Designing a nanobody against a DUF2524 family protein

The starting design is a nanobody (VHH) that sets all three CDR loops against the helices of its target, a DUF2524 family protein from Bacillaceae. Every structure and effect described here is predicted, and none is measured.

Target sequence: MATRDSMERLITEIKEKIDTAKKELDETNRNGYDVDYDYTNAQTDLEQAEAEIEQMKLSANHQQREQLHRLHLQVSQVLNDMYLDEVDLNEYS

Starting design: QLQLVETGGGLVKPGGSLRLSCVVSGFTVSNYAMAWVRQAPGKELEWVSDIFSKRGLTYYADSVKGRFTISTDNAKNTLYLQMSSLKPEDTAVYYCARINVFDFDGYDYWGQGTQVTVSS

Structure prediction before any mutation:
């Protein structure tokens, strides 16, 4: 059972995972760097966050659901960018 | 240069239908999360619907769910909002916008808007 404060904390935690993944993606793009452990961990965290968002919707009010929908789109956009980045790197094999 | 251009607004009777189009240039619409947002006279912006077509995600505000459908046509690089069972409360300027994934609460590009008026 989620309270208002626990919902805000969970959303904040997911936003931090998004920020970490954005940082890893940006570092890879700027440096042409290989996908490493930190990049893969950030990606895995975002994949798990998608499932967590669906669970959070079960106890969300109307405004929270809209916030969670937006959060889901952001997680998915960053994952899409990370997947495209991996494909580009692998084409040099 | 990025550009979003809405068309398809107009005057329609209650219960009627309209399809809004947003033609996008400067980026591939399917690779980004996109939104329709509306503003009724004297009101704040109200989110209507989101889509990220590459990942198969669509979301709707409760006020439009079951009546509106968001979609894309990737060949034309165009975002659509199919509106049906229109009500006077749907009267607004409708904007398409790109959701800013690097700013959680923002949009980084907007169209000019298209007026939808639902009236007898």

Numbering is sequential along each chain. The binder's CDR1 and CDR2 cover the target from His69 to Asn80, while CDR3 reaches across target Arg70 and Gln74 toward Ile18 and Lys22. Each round alters the template, meaning the best design so far, and changes are carried forward only when they improve on it.

1. Does Y32Q/R55N reduce predicted binding to the target? Result: No, binding holds, and the template stays. In CDR1, Gln32 hydrogen-bonds to target Gln77, which Tyr32 only grazes. In CDR2, Asn55 gives up arginine's salt bridge to target Glu50, while binder Asn31 and Lys54 gain contacts with target Asn80. Gains and losses may cancel.

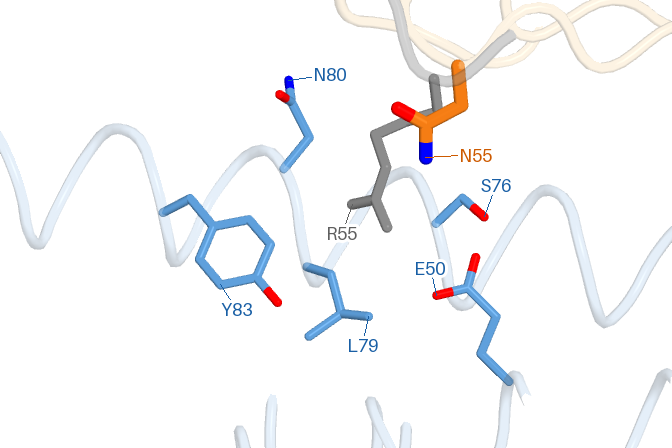
R55N near target Glu50 and Ser76, with the old side chain gray, the new one orange and target residues blue. Throughout, dashed lines are the polar contacts of just the one model drawn; the discussion ignores those that don't recur across predictions.

2. What does R55T/L57S do to predicted affinity? Result: It lowers it. In the template, Arg55 pairs with target Glu50, and Leu57 rests against target His72 and Leu73. The variant cannot be placed reliably, but round 1 tolerates losing the salt bridge, so the missing hydrophobic leucine is the likelier cause.

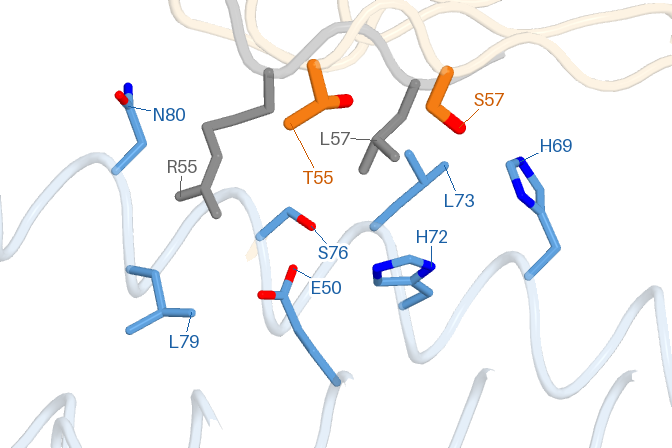
R55T/L57S near target Glu50, His72 and Leu73.

3. Is R55Y/L57I expected to outperform the template in binding? Result: No, it is on par and is not kept. Binder Ile57 preserves the contacts with target His72 and Leu73, as suits a similar aliphatic side chain. Binder Tyr55 and Lys54 hydrogen-bond to target Asn80, perhaps offsetting the lost salt bridge.

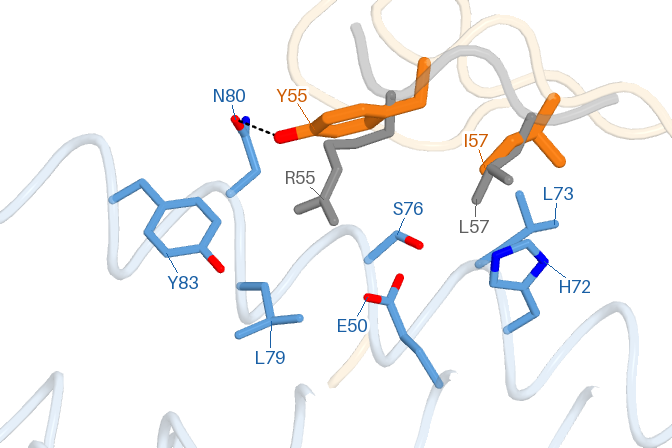
R55Y/L57I near target His72, Leu73 and Asn80.

4. True or false: would F52N/Y59S cost the binder some predicted binding? Result: True, a great deal. In CDR2, Phe52 lies over target Ser76, Gln77 and Asn80, while Tyr59 meets target His69 and Leu73 and hydrogen-bonds to His72. No dependable pose emerges; small polar residues probably cannot cover the helix as these rings do.

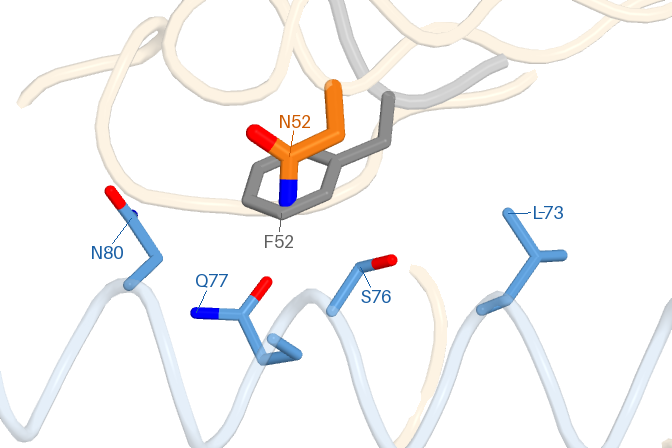
F52N near target Ser76, Gln77 and Asn80.

5. Does N31P/V101F/F104Y reduce modelled binding? Result: Yes, sharply. Binder Asn31, Val101 and Phe104 make backbone hydrogen bonds with target Gln77, Lys22 and Gln74, respectively. Proline's rigidity or the extra bulk in CDR3 could disturb these, but the variant's placement is uncertain and no single change can be blamed.

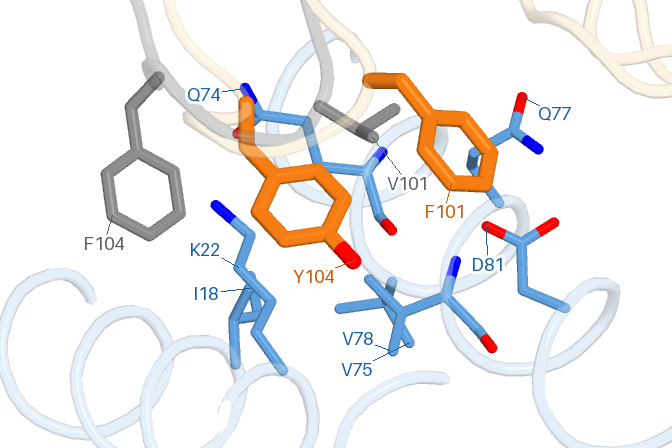
V101F/F104Y laid onto the earlier design's pose, near target Ile18, Lys22 and Gln74.

6. What does L57N/V101N do to computed affinity? Result: It lowers it. Binder Leu57 sits against target His72 and Leu73, and binder Val101 against target Gln77. The new contacts are unresolved, but burying polar amides in place of hydrocarbon plausibly carries a cost.

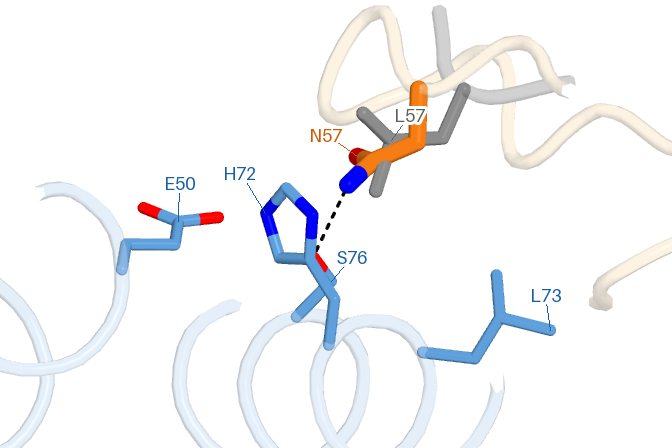
L57N near target His72 and Leu73.

7. Is R55K/L57F/Y59F predicted to outperform the template? Result: No, it underperforms. Lysine shortens the binder's reach toward target Glu50, Phe57 adds bulk beside target Leu73, and Phe59 lacks the hydroxyl that likely bonds to target His72. Without a trustworthy pose, any of these could be responsible.

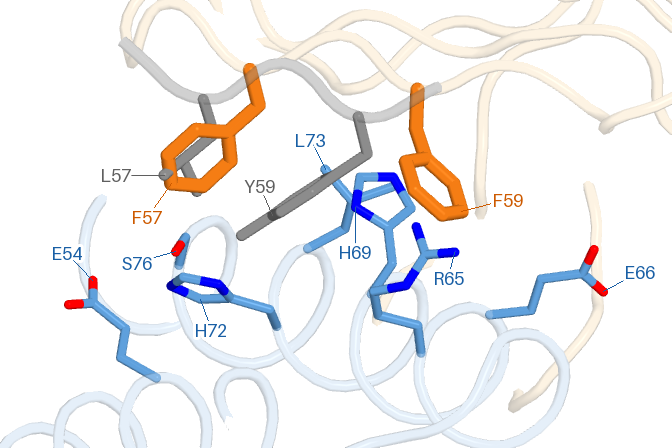
L57F/Y59F near target His69, His72 and Leu73.

8. True or false: would A33R/F104L cost predicted binding? Result: True, much is lost. Binder Ala33 nestles against target Leu73, with a backbone hydrogen bond to Gln77, while binder Phe104 touches target Lys15, Ile18 and Gln74. The variant's position is unclear, but arginine may be too large for alanine's space.

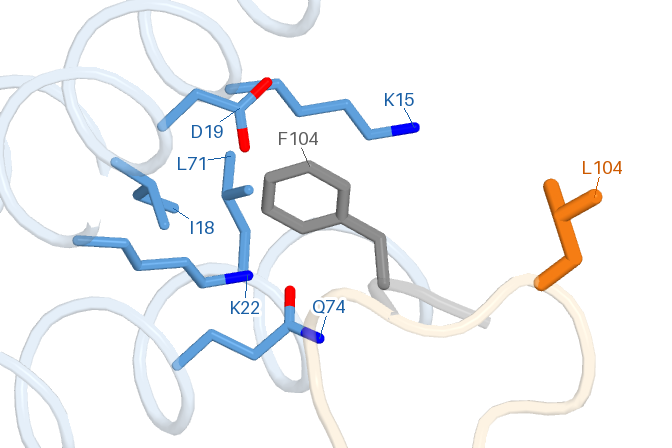
F104L laid onto the earlier design's pose, near target Lys15, Ile18 and Gln74.

9. Does A33F/K54N reduce expected binding? Result: Yes, it reduces it. Binder Lys54 only brushes target Asn80, whereas binder Ala33 lies directly against the helix. Crowding of target Leu73 by the new ring is a reasonable guess, though no firm pose supports it.

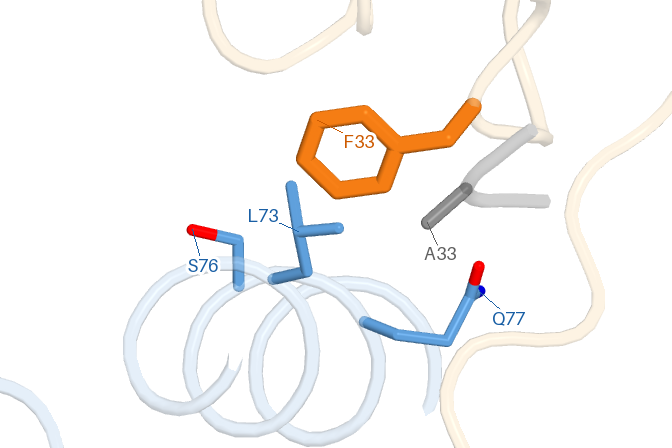
A33F near target Leu73, Ser76 and Gln77.

10. What does N100S/F104L do to predicted affinity? Result: It leaves it about unchanged, so the template stays. Binder Leu104 loses target Lys15 and Ile18 but still touches Gln74 and makes a backbone hydrogen bond to Arg70. Binder Ser100 gains one to target Gln74. This tolerance points to A33R as the likely problem in round 8.

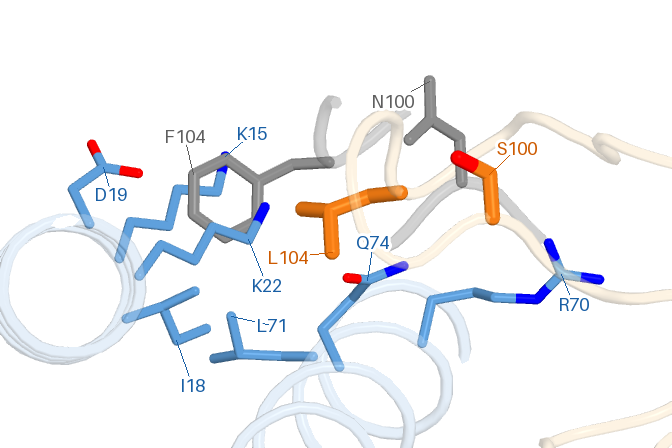
N100S/F104L near target Ile18, Arg70 and Gln74.

11. Is I51L/R55A/F102R expected to bind better than the template? Result: No, it falls far short. Binder Ile51 hardly meets the target, Arg55 supplies a salt bridge, and Phe102 leans on target Lys22. An arginine beside that lysine might be repelled, although the variant has no reliable pose and the changes are not separated.

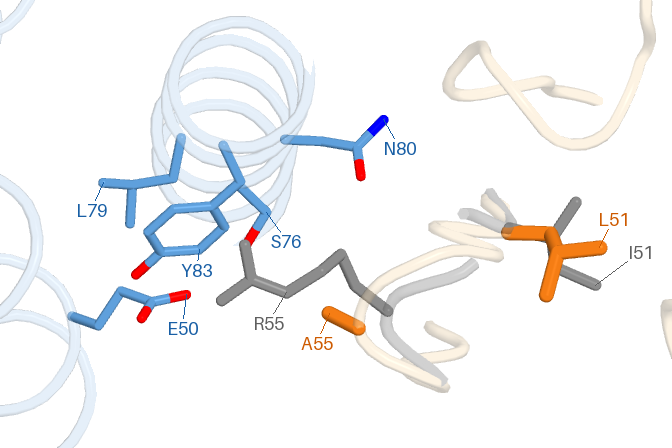
I51L/R55A laid onto the earlier design's pose, near target Glu50 and Ser76.

12. True or false: would A33S/D105W/G106F cost modelled binding? Result: True, and heavily. Binder Asp105 and Gly106 merely skim target Gln74 and Arg70, and the new interface is unresolved, so contacts explain little. Large rings might reshape CDR3, or serine might suit target Leu73 less well than alanine does.

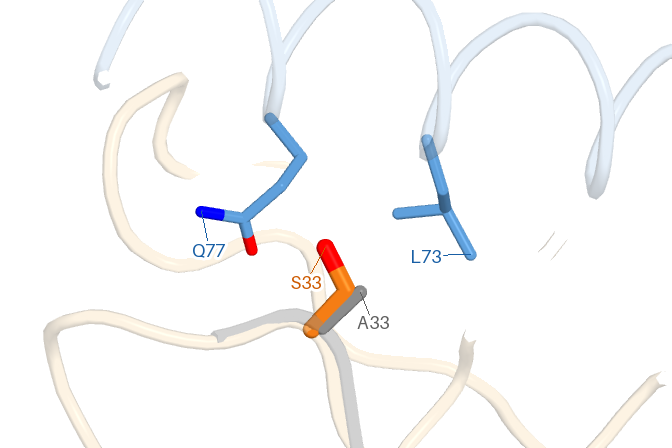
A33S laid onto the earlier design's pose, near target Leu73 and Gln77.

13. Does A33F/F102Y reduce predicted binding? Result: Yes, greatly. A ring again replaces the binder's methyl group beside target Leu73, while the ring against target Lys22 gains a hydroxyl. The complex is too uncertain to read, but every replacement of binder Ala33 so far accompanies a loss, suggesting limited room.

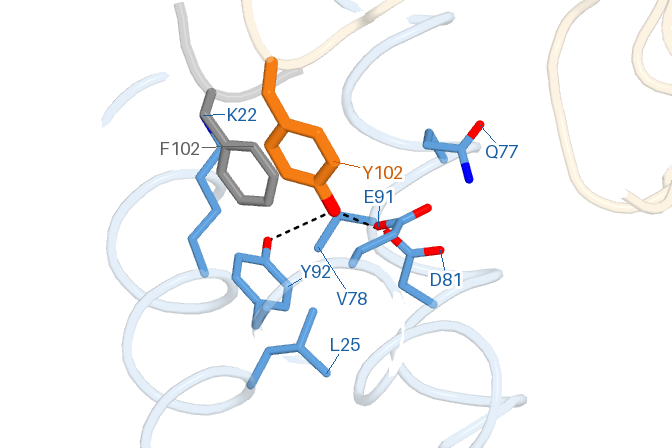
F102Y near target Lys22, Val78 and Asp81.

14. What does Y32L/F52V do to computed affinity? Result: It lowers it steeply. Binder Tyr32 scarcely reaches target Gln77, whereas binder Phe52 spans target Ser76, Gln77 and Asn80. No clear pose results, but, as in round 4, losing that broad ring is a plausible cause.

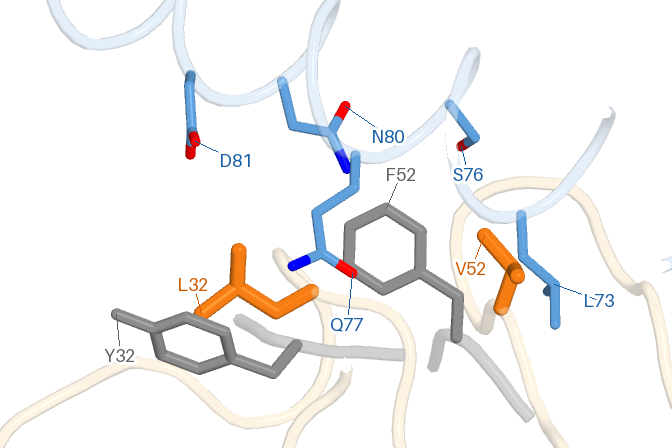
Y32L/F52V near target Ser76, Gln77 and Asn80.

15. Is T28S/Y32Q/F102Y predicted to outperform the template? Result: Yes, it does, and it becomes the template. Binder Tyr102 keeps the contact with target Lys22, adds Val78 and hydrogen-bonds to Asp81, a natural partner for a hydroxyl. Binder Gln32 bonds to target Gln77, binder Val101 gains target Gln74, and binder position 28 has no lasting contact either way. Tyrosine is an appealing explanation, though no variant isolates it.

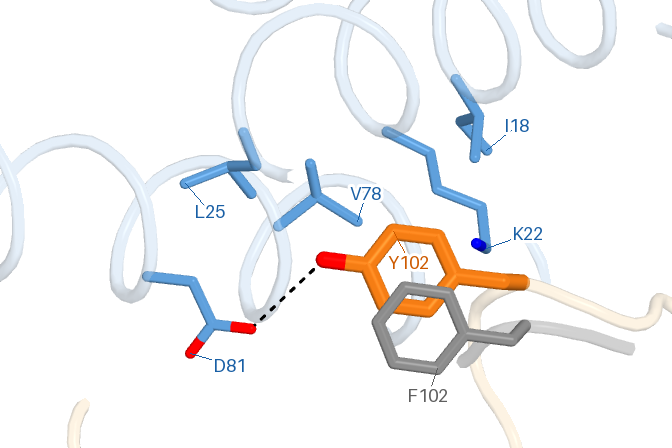
F102Y near target Lys22, Leu25, Val78 and Asp81.

16. True or false: would R55N/Y109H cost predicted binding? Result: False, it gains binding, and both changes enter the template. Binder Asn55 trades the salt bridge with target Glu50 for glancing contacts, and binder position 109 has no stable contact before or after. Binder Asn31 gains a hydrogen bond to target Asn80, but it does so in round 1 without a net benefit, so the contacts do not fully explain this gain.

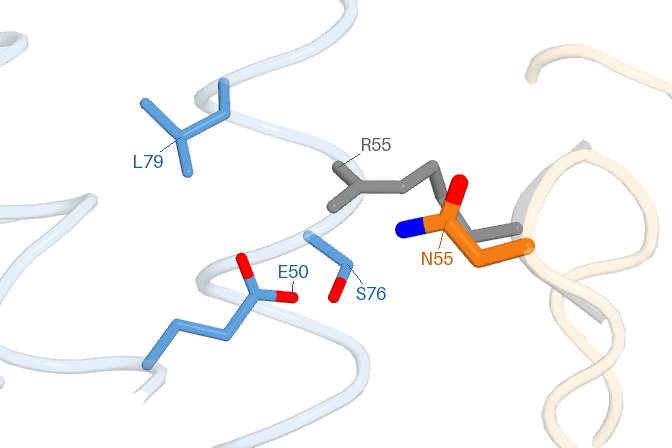
R55N near target Glu50, Ser76 and Leu79.

17. Does F104E/Y107F reduce modelled binding? Result: No, it increases it, and the variant becomes the template. Binder Glu104 lets go of target Lys15 and Ile18, and binder Phe107 loses tyrosine's hydrogen bond and packing with target Arg70. Binder Trp47 now meets that arginine, while binder Asp50 and Asn31 gain hydrogen bonds to target His69 and Gln77. However, binder Gln32, Asp50 and Tyr59 lose contacts with target Gln77, Leu73 and Lys57, respectively. The nanobody may settle differently, since the changed residues' own contacts cannot explain the gain.

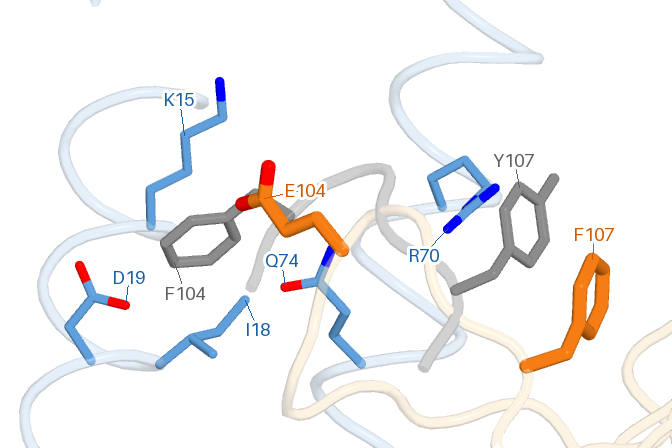
F104E/Y107F near target Lys15, Ile18 and Arg70.

18. What does F52P/Y59R do to predicted affinity? Result: It lowers it severely. Binder Phe52 still covers target Ser76, Gln77 and Asn80, and binder Tyr59 now lies against target His69 and hydrogen-bonds to Glu66. The variant finds no convincing pose. Losing both rings probably strips away packing, and proline may also distort CDR2.

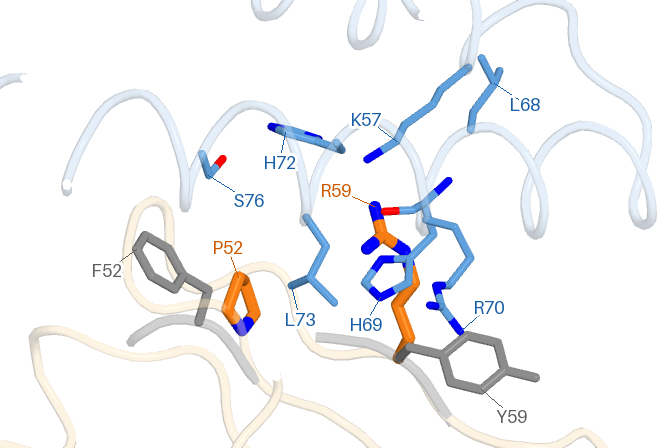
F52P/Y59R laid onto the earlier design's pose, near target His69, Leu73 and Ser76.

19. Is N31V/D50F expected to outperform the template in binding? Result: No, it underperforms by a wide margin. Binder Asn31 hydrogen-bonds to target Gln77 and Asn80, and binder Asp50 to target His69. The new arrangement is uncertain, but neither replacement side chain can hydrogen-bond, and phenylalanine may crowd the histidine.

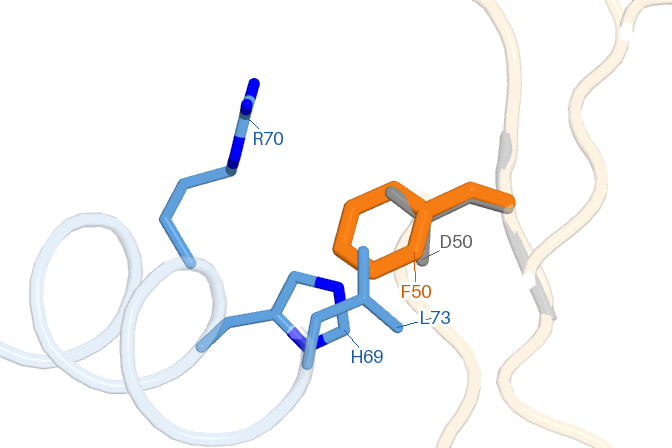
D50F laid onto the earlier design's pose, near target His69, Arg70 and Leu73.

The best design comes from round 17 and carries T28S/Y32Q/R55N/F102Y/F104E/Y107F/Y109H. It is predicted to bind far better than the starting design, and its interface is modelled with confidence.

Final design: QLQLVETGGGLVKPGGSLRLSCVVSGFSVSNQAMAWVRQAPGKELEWVSDIFSKNGLTYYADSVKGRFTISTDNAKNTLYLQMSSLKPEDTAVYYCARINVYDEDGFDHWGQGTQVTVSS

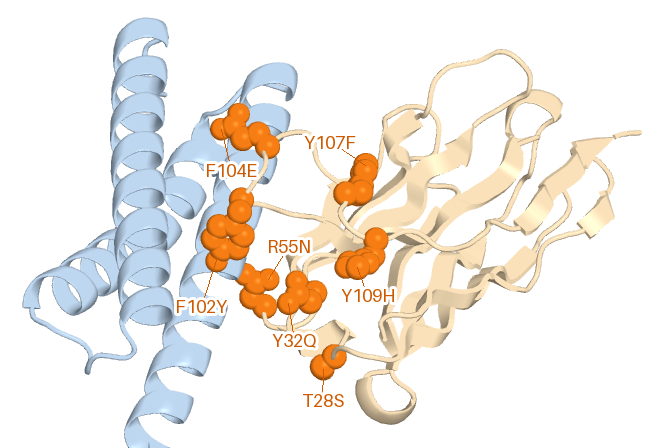
The whole final complex, with the target pale blue, the binder pale orange and side chains that differ from the start as orange spheres.

The predictions favor a binder that follows the target's helical face from His62 to Leu84. In CDR2, they favor aromatic Phe52 over target Ser76, Gln77 and Asn80, Tyr59 against target Glu66 and His69, and leucine or isoleucine at position 57 beside target His72 and Leu73. In CDR3, they favor compact Val101 against target Gln74 and Gln77, and Tyr102, which joins packing against target Lys22, Leu25 and Val78 to a hydrogen bond with Asp81.

Around these, the models favor small Ala33 and polar Asn31 and Asp50 on the binder. Binder position 55 needs no salt bridge, and in the final model its asparagine hydrogen-bonds to target Glu50 and Ser76. Binder position 104 needs no ring. The changes to avoid are enlarging Ala33, removing the rings at 52 and 59, making 57 or 101 polar or bulky, and making 31 and 50 hydrophobic. Since every round combines changes, each of these preferences remains an inference.